Q: The target is a DUF2794 domain-containing protein from Alphaproteobacteria.

Target sequence: MSQVSNPKKSRRPLYFTRSELGLILAAYSARVAAGEWRDYALDHLTGSAAFSIFRHTHETPVYVIEKQQRHHKERPQFILRDNKRVLCKATMVQDVINHFDKLPRLISG

Starting antibody Fv: VH: QVQLQQSGTELVMPGASVKMSCKASGYIFTLDYMHWVKQRPGQGLEWIGSIQIGSGKTSHNEKFKGKATLTVDESSSTAYMQLSSLTSEDSAVYFCSRDLYTEPYMAYWGQGTSVTVSS VL: DIVLTQSPAILSVSPGERVSFSCRASQNVLVLLHWYQQRTNESPRLIIKYASQLESGIPSRFSGSGSGTDFTLSINSVESEDIADYYCQQMFDEPLTFGGGTKLELK

Structure prediction before any mutation:
Amino acid sequence: MSQVSNPKKSRRPLYFTRSELGLILAAYSARVAAGEWRDYALDHLTGSAAFSIFRHTHETPVYVIEKQQRHHKERPQFILRDNKRVLCKATMVQDVINHFDKLPRLISG
Amino acid sequence: QVQLQQSGTELVMPGASVKMSCKASGYIFTLDYMHWVKQRPGQGLEWIGSIQIGSGKTSHNEKFKGKATLTVDESSSTAYMQLSSLTSEDSAVYFCSRDLYTEPYMAYWGQGTSVTVSS
Amino acid sequence: DIVLTQSPAILSVSPGERVSFSCRASQNVLVLLHWYQQRTNESPRLIIKYASQLESGIPSRFSGSGSGTDFTLSINSVESEDIADYYCQQMFDEPLTFGGGTKLELK
Repeated sequence: MSQVSNPKKSRRPLYFTRSELGLILAAYSARVAAGEWRDYALDHLTGSAAFSIFRHTHETPVYVIEKQQRHHKERPQFILRDNKRVLCKATMVQDVINHFDKLPRLISG
Repeated sequence: QVQLQQSGTELVMPGASVKMSCKASGYIFTLDYMHWVKQRPGQGLEWIGSIQIGSGKTSHNEKFKGKATLTVDESSSTAYMQLSSLTSEDSAVYFCSRDLYTEPYMAYWGQGTSVTVSS
Repeated sequence: DIVLTQSPAILSVSPGERVSFSCRASQNVLVLLHWYQQRTNESPRLIIKYASQLESGIPSRFSGSGSGTDFTLSINSVESEDIADYYCQQMFDEPLTFGGGTKLELK
């Protein structure tokens, strides 16, 4: 087993800032009003925060907006992804949300 | 449902300090913020600063840095603001307002604390 | 600091009229602009969030529009209970700032 200690990650979970979360929630709420999305989940882990969007509760997320910061000295990165693909990466959440607004409408019955 | 109850009217002398309270009821979440807002008689609203309930981390409008000290007692769900070196310019109504982590806008307001600095 | 300029300072209207309140930001605040109503001797009350989304419990005669730097609050048929001061407020960047307010009064 290697004895090399990694640089210490953030001592506490990573969170969205108030403006970051506000922008995400504003875009999310607009799509809920249109009937496309039904639920979300927020998760905060060491080095990452995730806003997961669901068409239906108990399904896999249709989209995830993730904030990543692997080391306390680097700027956070924002990622928009669906089930398995990265759709957008940016250093500002509003750039992710710009792509978010361009996504095709979710599949509806 | 969040409700905010502020402490009562303060009549104070110039140069003194005053400490007011804002007690929250209902569910309290450590990531929420308490904001403080000043309104002079017949004037608009001015943001003083905020404090995160669980961490005690503060942000201030630069105009109020050194004037206003924000603290929180998480166990009693009470936020405090202390104003120092009072002048007539500090005579105002002071509101607390809470934004919730998942509702990042100022939806919940206290009734206000009136401070009058007598000459 | 982001300056929010509200115009006009005073709106005088008759009941049933449509009114619009203007708020202009000195820089792009995206949709992180909120509207508050404050009746005489009361606390501010959130009425519109994210520029255009009606807060729960607020009458549907209120609406908001805009993004970026130009924002509008509208009441499509003014009622006497709407007499108040109205403020816009941005939460895009600190310090958080309010507009100077627009007073709505009846003729």

A: Every structure and binding outcome here is computed, not measured.

Q: With each chain numbered sequentially, what happens when heavy-chain (HC) Pro104→Tyr is paired with light-chain (LC) Leu30→Tyr?

A: The proline rests on target Leu25, and the leucine on target Leu23 and Gln94. Predicted binding is far weaker, and the complex cannot be placed reliably. Either larger ring could crowd the interface, so the starting design remains the current lead.

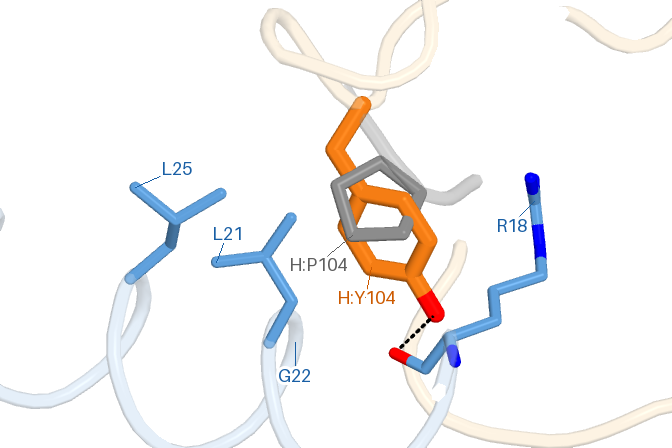
HC Pro104→Tyr near target Leu21 and Leu25, with the old side chain gray, the new one orange and target residues blue. Each close-up shows one of several predicted models, with close polar atoms joined by dashes; the description keeps to bonds found in a majority of the models.

Q: What about HC Tyr33→Glu with LC Leu32→Ala?

A: The tyrosine lies against target Arg18, while the leucine covers target Ser19, Gly22 and Leu23. The pair makes predicted binding much weaker and leaves the pose uncertain. Lost packing is plausible at either site.

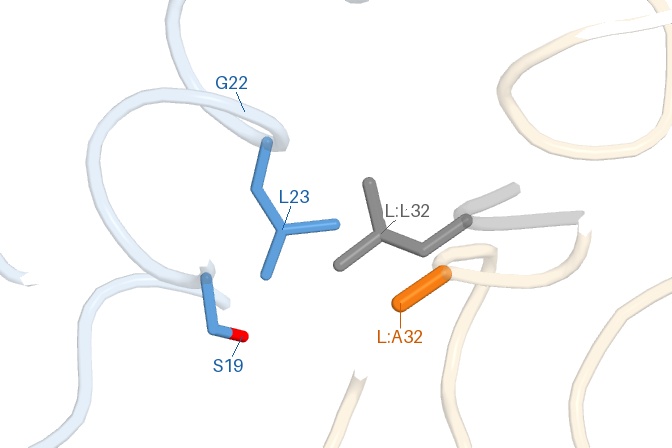
LC Leu32→Ala beside target Ser19, Gly22 and Leu23.

Q: And LC Leu32→Ile alone?

A: This changes the shape of the side chain on that same helical patch. Predicted binding is far weaker, with no dependable pose. Isoleucine is similarly hydrophobic but branches nearer the backbone, which suggests that exact fit matters here.

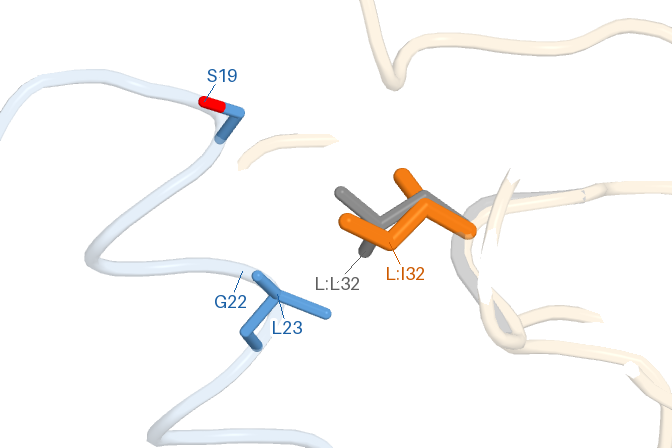
LC Leu32→Ile, overlaid on the lead's pose, by target Ser19, Gly22 and Leu23.

Q: How does LC Tyr50→Arg fare?

A: The ring sits against target Gly22, Leu25 and Ala26. Much weaker binding is predicted, and the arrangement is unresolved. A long, charged side chain may be hard to accommodate on this nonpolar surface.

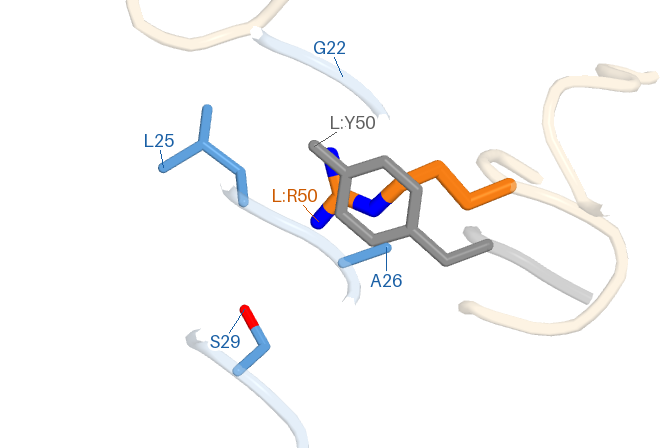
LC Tyr50→Arg near target Gly22, Leu25 and Ala26.

Q: What of LC Leu30→Arg with LC Leu32→Tyr?

A: Both leucines touch target Leu23, among their other contacts. Predicted binding comes out far weaker, without a trustworthy pose. Charge at the first position or bulk at the second could be responsible.

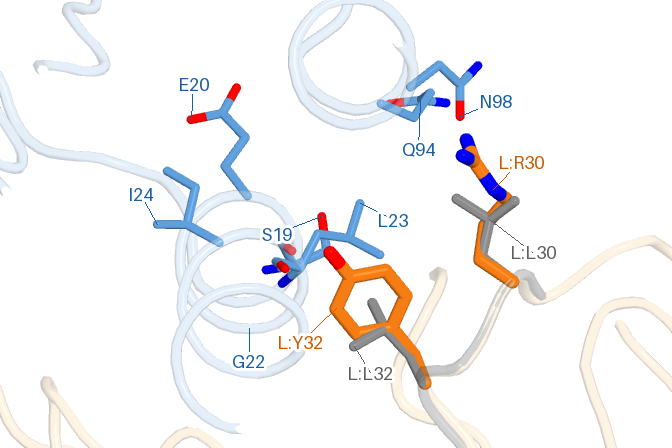
LC Leu30→Arg and Leu32→Tyr, overlaid on the lead's pose, around target Gly22, Leu23 and Gln94.

Q: What does HC Tyr101→Ser do?

A: This CDR-H3 tyrosine contacts target Leu21, Leu42 and His44, and makes a backbone hydrogen bond to target Arg18. Serine gives much weaker predicted binding and an uncertain placement. It is probably too small to span those residues.

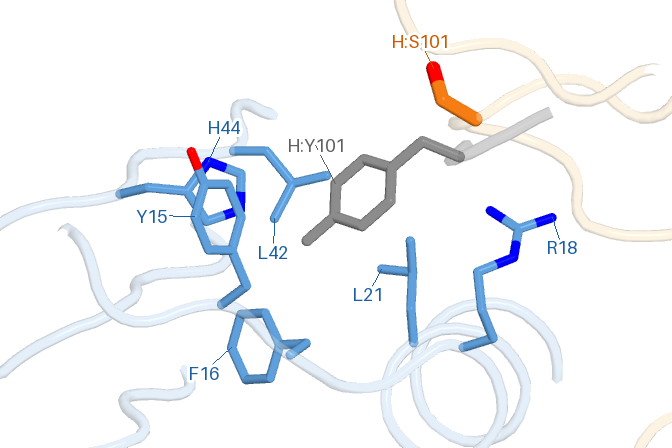
HC Tyr101→Ser among target Arg18, Leu21, Leu42 and His44.

Q: And LC Leu32→Asn?

A: The leucine again gives up its place over target Ser19, Gly22 and Leu23. Predicted binding is weaker, and no reliable pose emerges. Asparagine roughly resembles leucine in outline, but its polar amide likely suits the patch poorly.

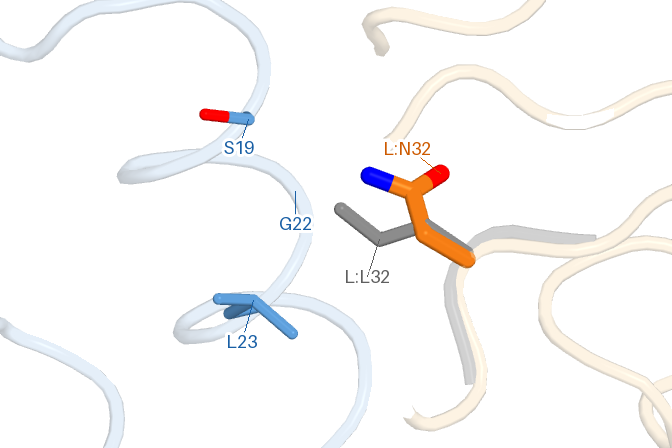
LC Leu32→Asn, overlaid on the lead's pose, facing target Ser19, Gly22 and Leu23.

Q: What about LC Leu30→Tyr by itself?

A: The leucine meets target Leu23 and Gln94. With tyrosine, predicted binding is stronger, and this design becomes the current lead. The ring keeps both partners, perhaps covering them more fully. That points to HC Pro104→Tyr as the likely problem in the first design.

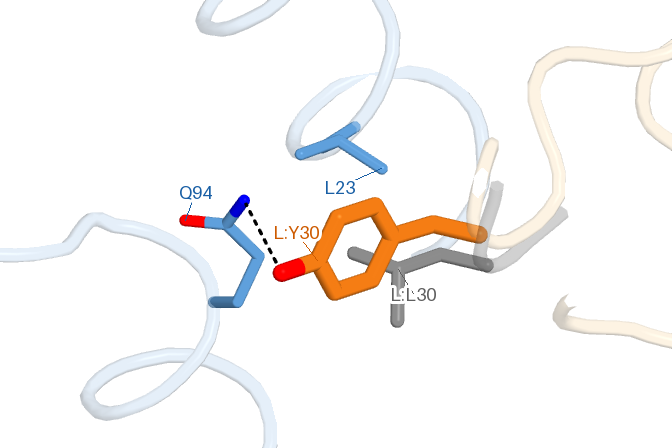
LC Leu30→Tyr next to target Leu23 and Gln94.

Q: How do HC Thr102→Leu and LC Met91→Ile do together?

A: In the current lead, the threonine leans on target Tyr40 and the methionine grazes target Ser19. Binding is predicted to be weaker. Both replacements keep those contacts, so the contacts do not explain the decline.

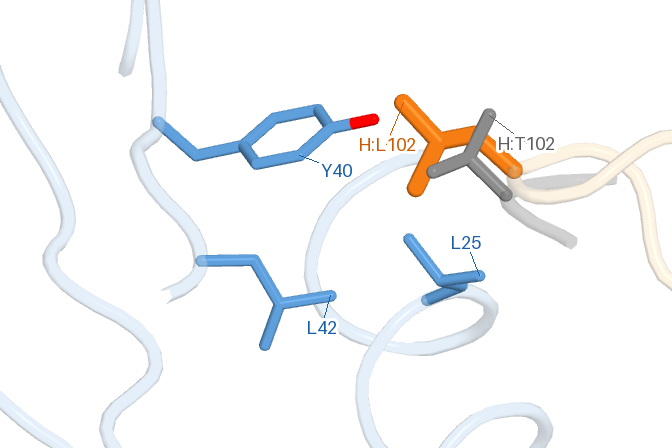
HC Thr102→Leu near target Leu25, Tyr40 and Leu42.

Q: What happens with LC Leu32→His?

A: The leucine still lies across target Ser19, Gly22 and Leu23. Far weaker predicted binding follows, with the pose in doubt. A rigid, polar ring probably cannot match leucine's fit against the helix.

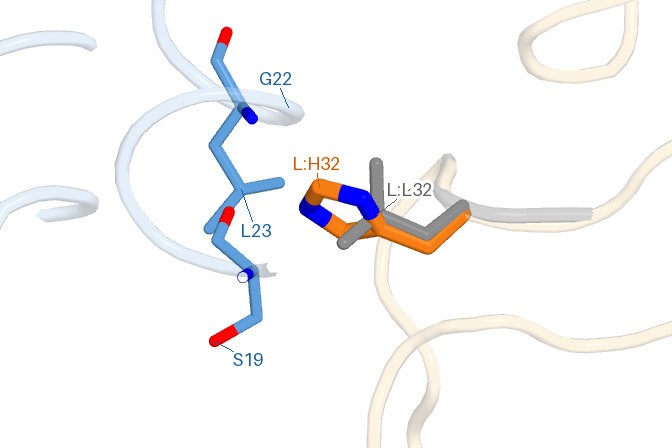
LC Leu32→His, overlaid on the lead's pose, beside target Ser19, Gly22 and Leu23.

Q: And HC Tyr101→Thr?

A: Here the tyrosine contacts target Leu21, Leu42 and His44, and also hydrogen-bonds to that histidine. Predicted binding is weaker. Threonine only brushes target Leu21, Leu25 and Leu42, and HC Thr102 loses its contact with target Tyr40. As with serine, a short side chain seems unable to fill the site.

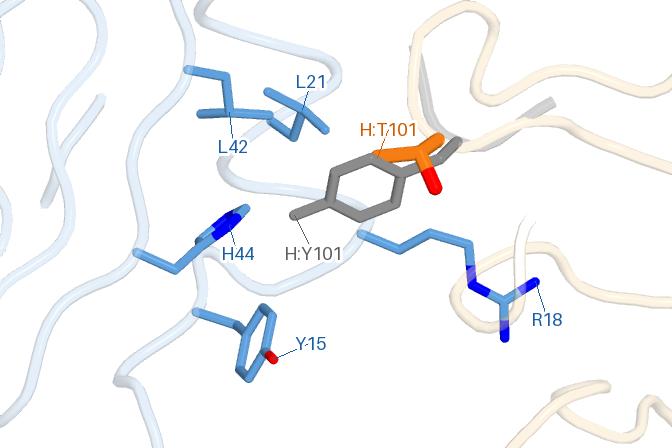
HC Tyr101→Thr among target Leu21, Leu42 and His44.

Q: What about LC Tyr30→Ile with LC Leu32→Tyr?

A: The two original residues share target Leu23, with the tyrosine also reaching target Gln94. The prediction is much weaker binding and no settled pose. Both designs carrying LC Tyr32 fare badly, but neither isolates that mutation.

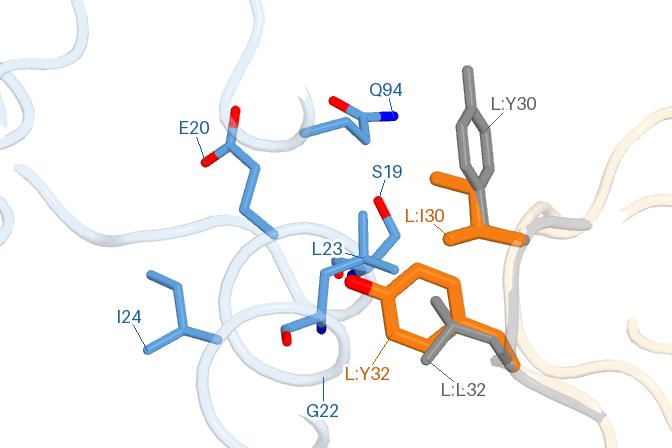
LC Tyr30→Ile and Leu32→Tyr, overlaid on the lead's pose, around target Gly22, Leu23 and Gln94.

Q: How does LC Tyr50→Ala fare?

A: This removes the ring from target Gly22, Leu25 and Ala26. Predicted binding is about the same, and the current lead stays. Alanine just skims target Ala26, and HC Thr102 no longer rests on target Tyr40. The ring appears dispensable, so arginine's earlier penalty more likely reflects its charge or length than lost packing.

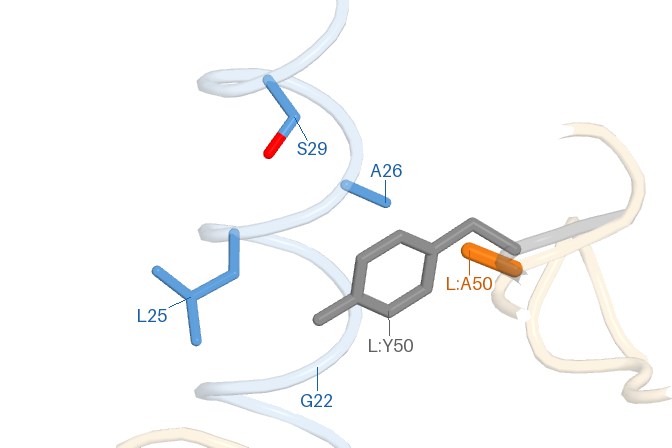
LC Tyr50→Ala near target Gly22, Leu25 and Ala26.

Q: What of HC Leu100→Ile with LC Phe92→Tyr?

A: In the current lead, the leucine has no consistent target contact, and the phenylalanine touches target Ser19. Stronger binding is predicted, so both mutations carry forward. HC Ile100 makes a backbone hydrogen bond to target Arg18, while LC Tyr92 stays on target Ser19. A better-positioned loop or the added hydroxyl might help, but their effects cannot be separated.

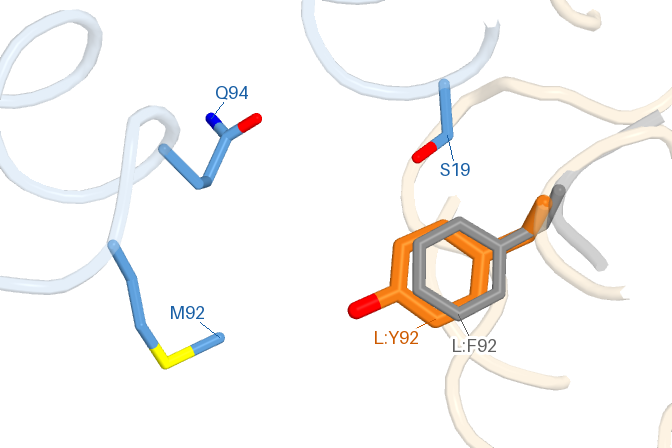
LC Phe92→Tyr near target Ser19, Met92 and Gln94.

Q: And LC Leu32→Arg with LC Met91→His?

A: The leucine covers target Ser19, Gly22 and Leu23, while the methionine only just reaches that serine. Predicted binding is far weaker, and the placement is unreliable. Earlier results make the loss of leucine the likelier cause, though histidine may contribute.

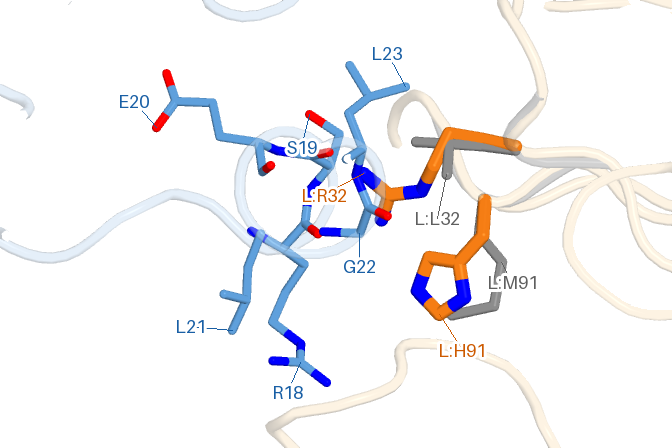
LC Leu32→Arg and Met91→His, overlaid on the lead's pose, near target Arg18, Ser19, Gly22 and Leu23.

Q: What does HC Asp99→Glu do?

A: The aspartate forms a salt bridge with target Arg18. The mutation makes predicted binding stronger and gives a new current lead. Glutamate keeps the bridge and also lies against the arginine, which gains a contact with LC Met91 and a second salt bridge from LC Glu94. The arginine loses its packing with HC Tyr33 and its backbone hydrogen bonds from HC Ile100 and Tyr101. The extra methylene may let it settle between two acids.

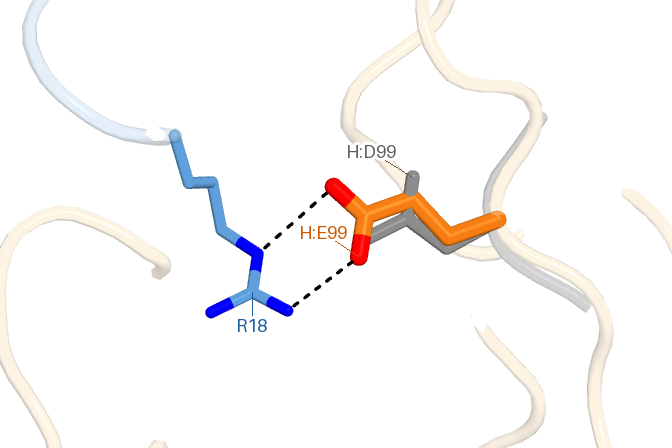
HC Asp99→Glu beside target Arg18.

Q: And HC Tyr33→Gln?

A: The tyrosine now makes only glancing contact with target Arg18. Predicted binding is essentially unchanged, so the mutation is not kept. Glutamine hydrogen-bonds to the arginine, but HC Tyr101 loses contact with target Leu42, and the two changes may offset each other.

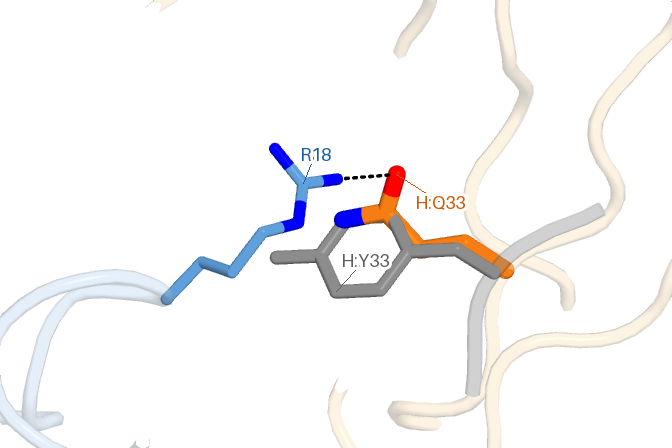
HC Tyr33→Gln beside target Arg18.

Q: Which design is best overall?

A: It carries HC Asp99→Glu and Leu100→Ile with LC Leu30→Tyr and Phe92→Tyr. Its predicted binding is far stronger than the starting design's, and its interface is modelled with confidence.

Final sequence: VH: QVQLQQSGTELVMPGASVKMSCKASGYIFTLDYMHWVKQRPGQGLEWIGSIQIGSGKTSHNEKFKGKATLTVDESSSTAYMQLSSLTSEDSAVYFCSREIYTEPYMAYWGQGTSVTVSS VL: DIVLTQSPAILSVSPGERVSFSCRASQNVYVLLHWYQQRTNESPRLIIKYASQLESGIPSRFSGSGSGTDFTLSINSVESEDIADYYCQQMYDEPLTFGGGTKLELK

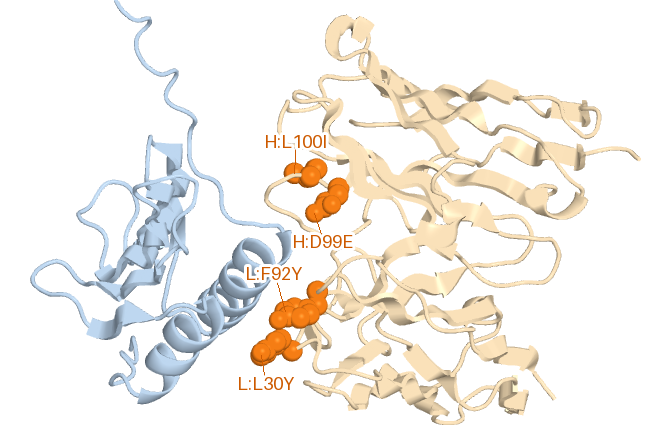
The whole final complex, with the target pale blue, the binder pale orange and the side chains that differ from the start as orange spheres.

Q: What does this target want from a binder?

A: The predictions favor acids around target Arg18, with glutamate at HC 99 joined by LC Glu94. They favor a large side chain at HC 101, where tyrosine spans target Leu21, Leu42 and His44. Along the target helix, they favor tyrosine at LC 30 and leucine at LC 32, where even isoleucine does poorly. HC Ile100 and LC Tyr92 are supported only as a pair.

LC 50 tolerates alanine, and HC 33 tolerates glutamine in the final setting. The predictions argue against small polar residues at HC 101, arginine at LC 50, any of the tested replacements for LC Leu32 and, less directly, tyrosine in place of HC Pro104.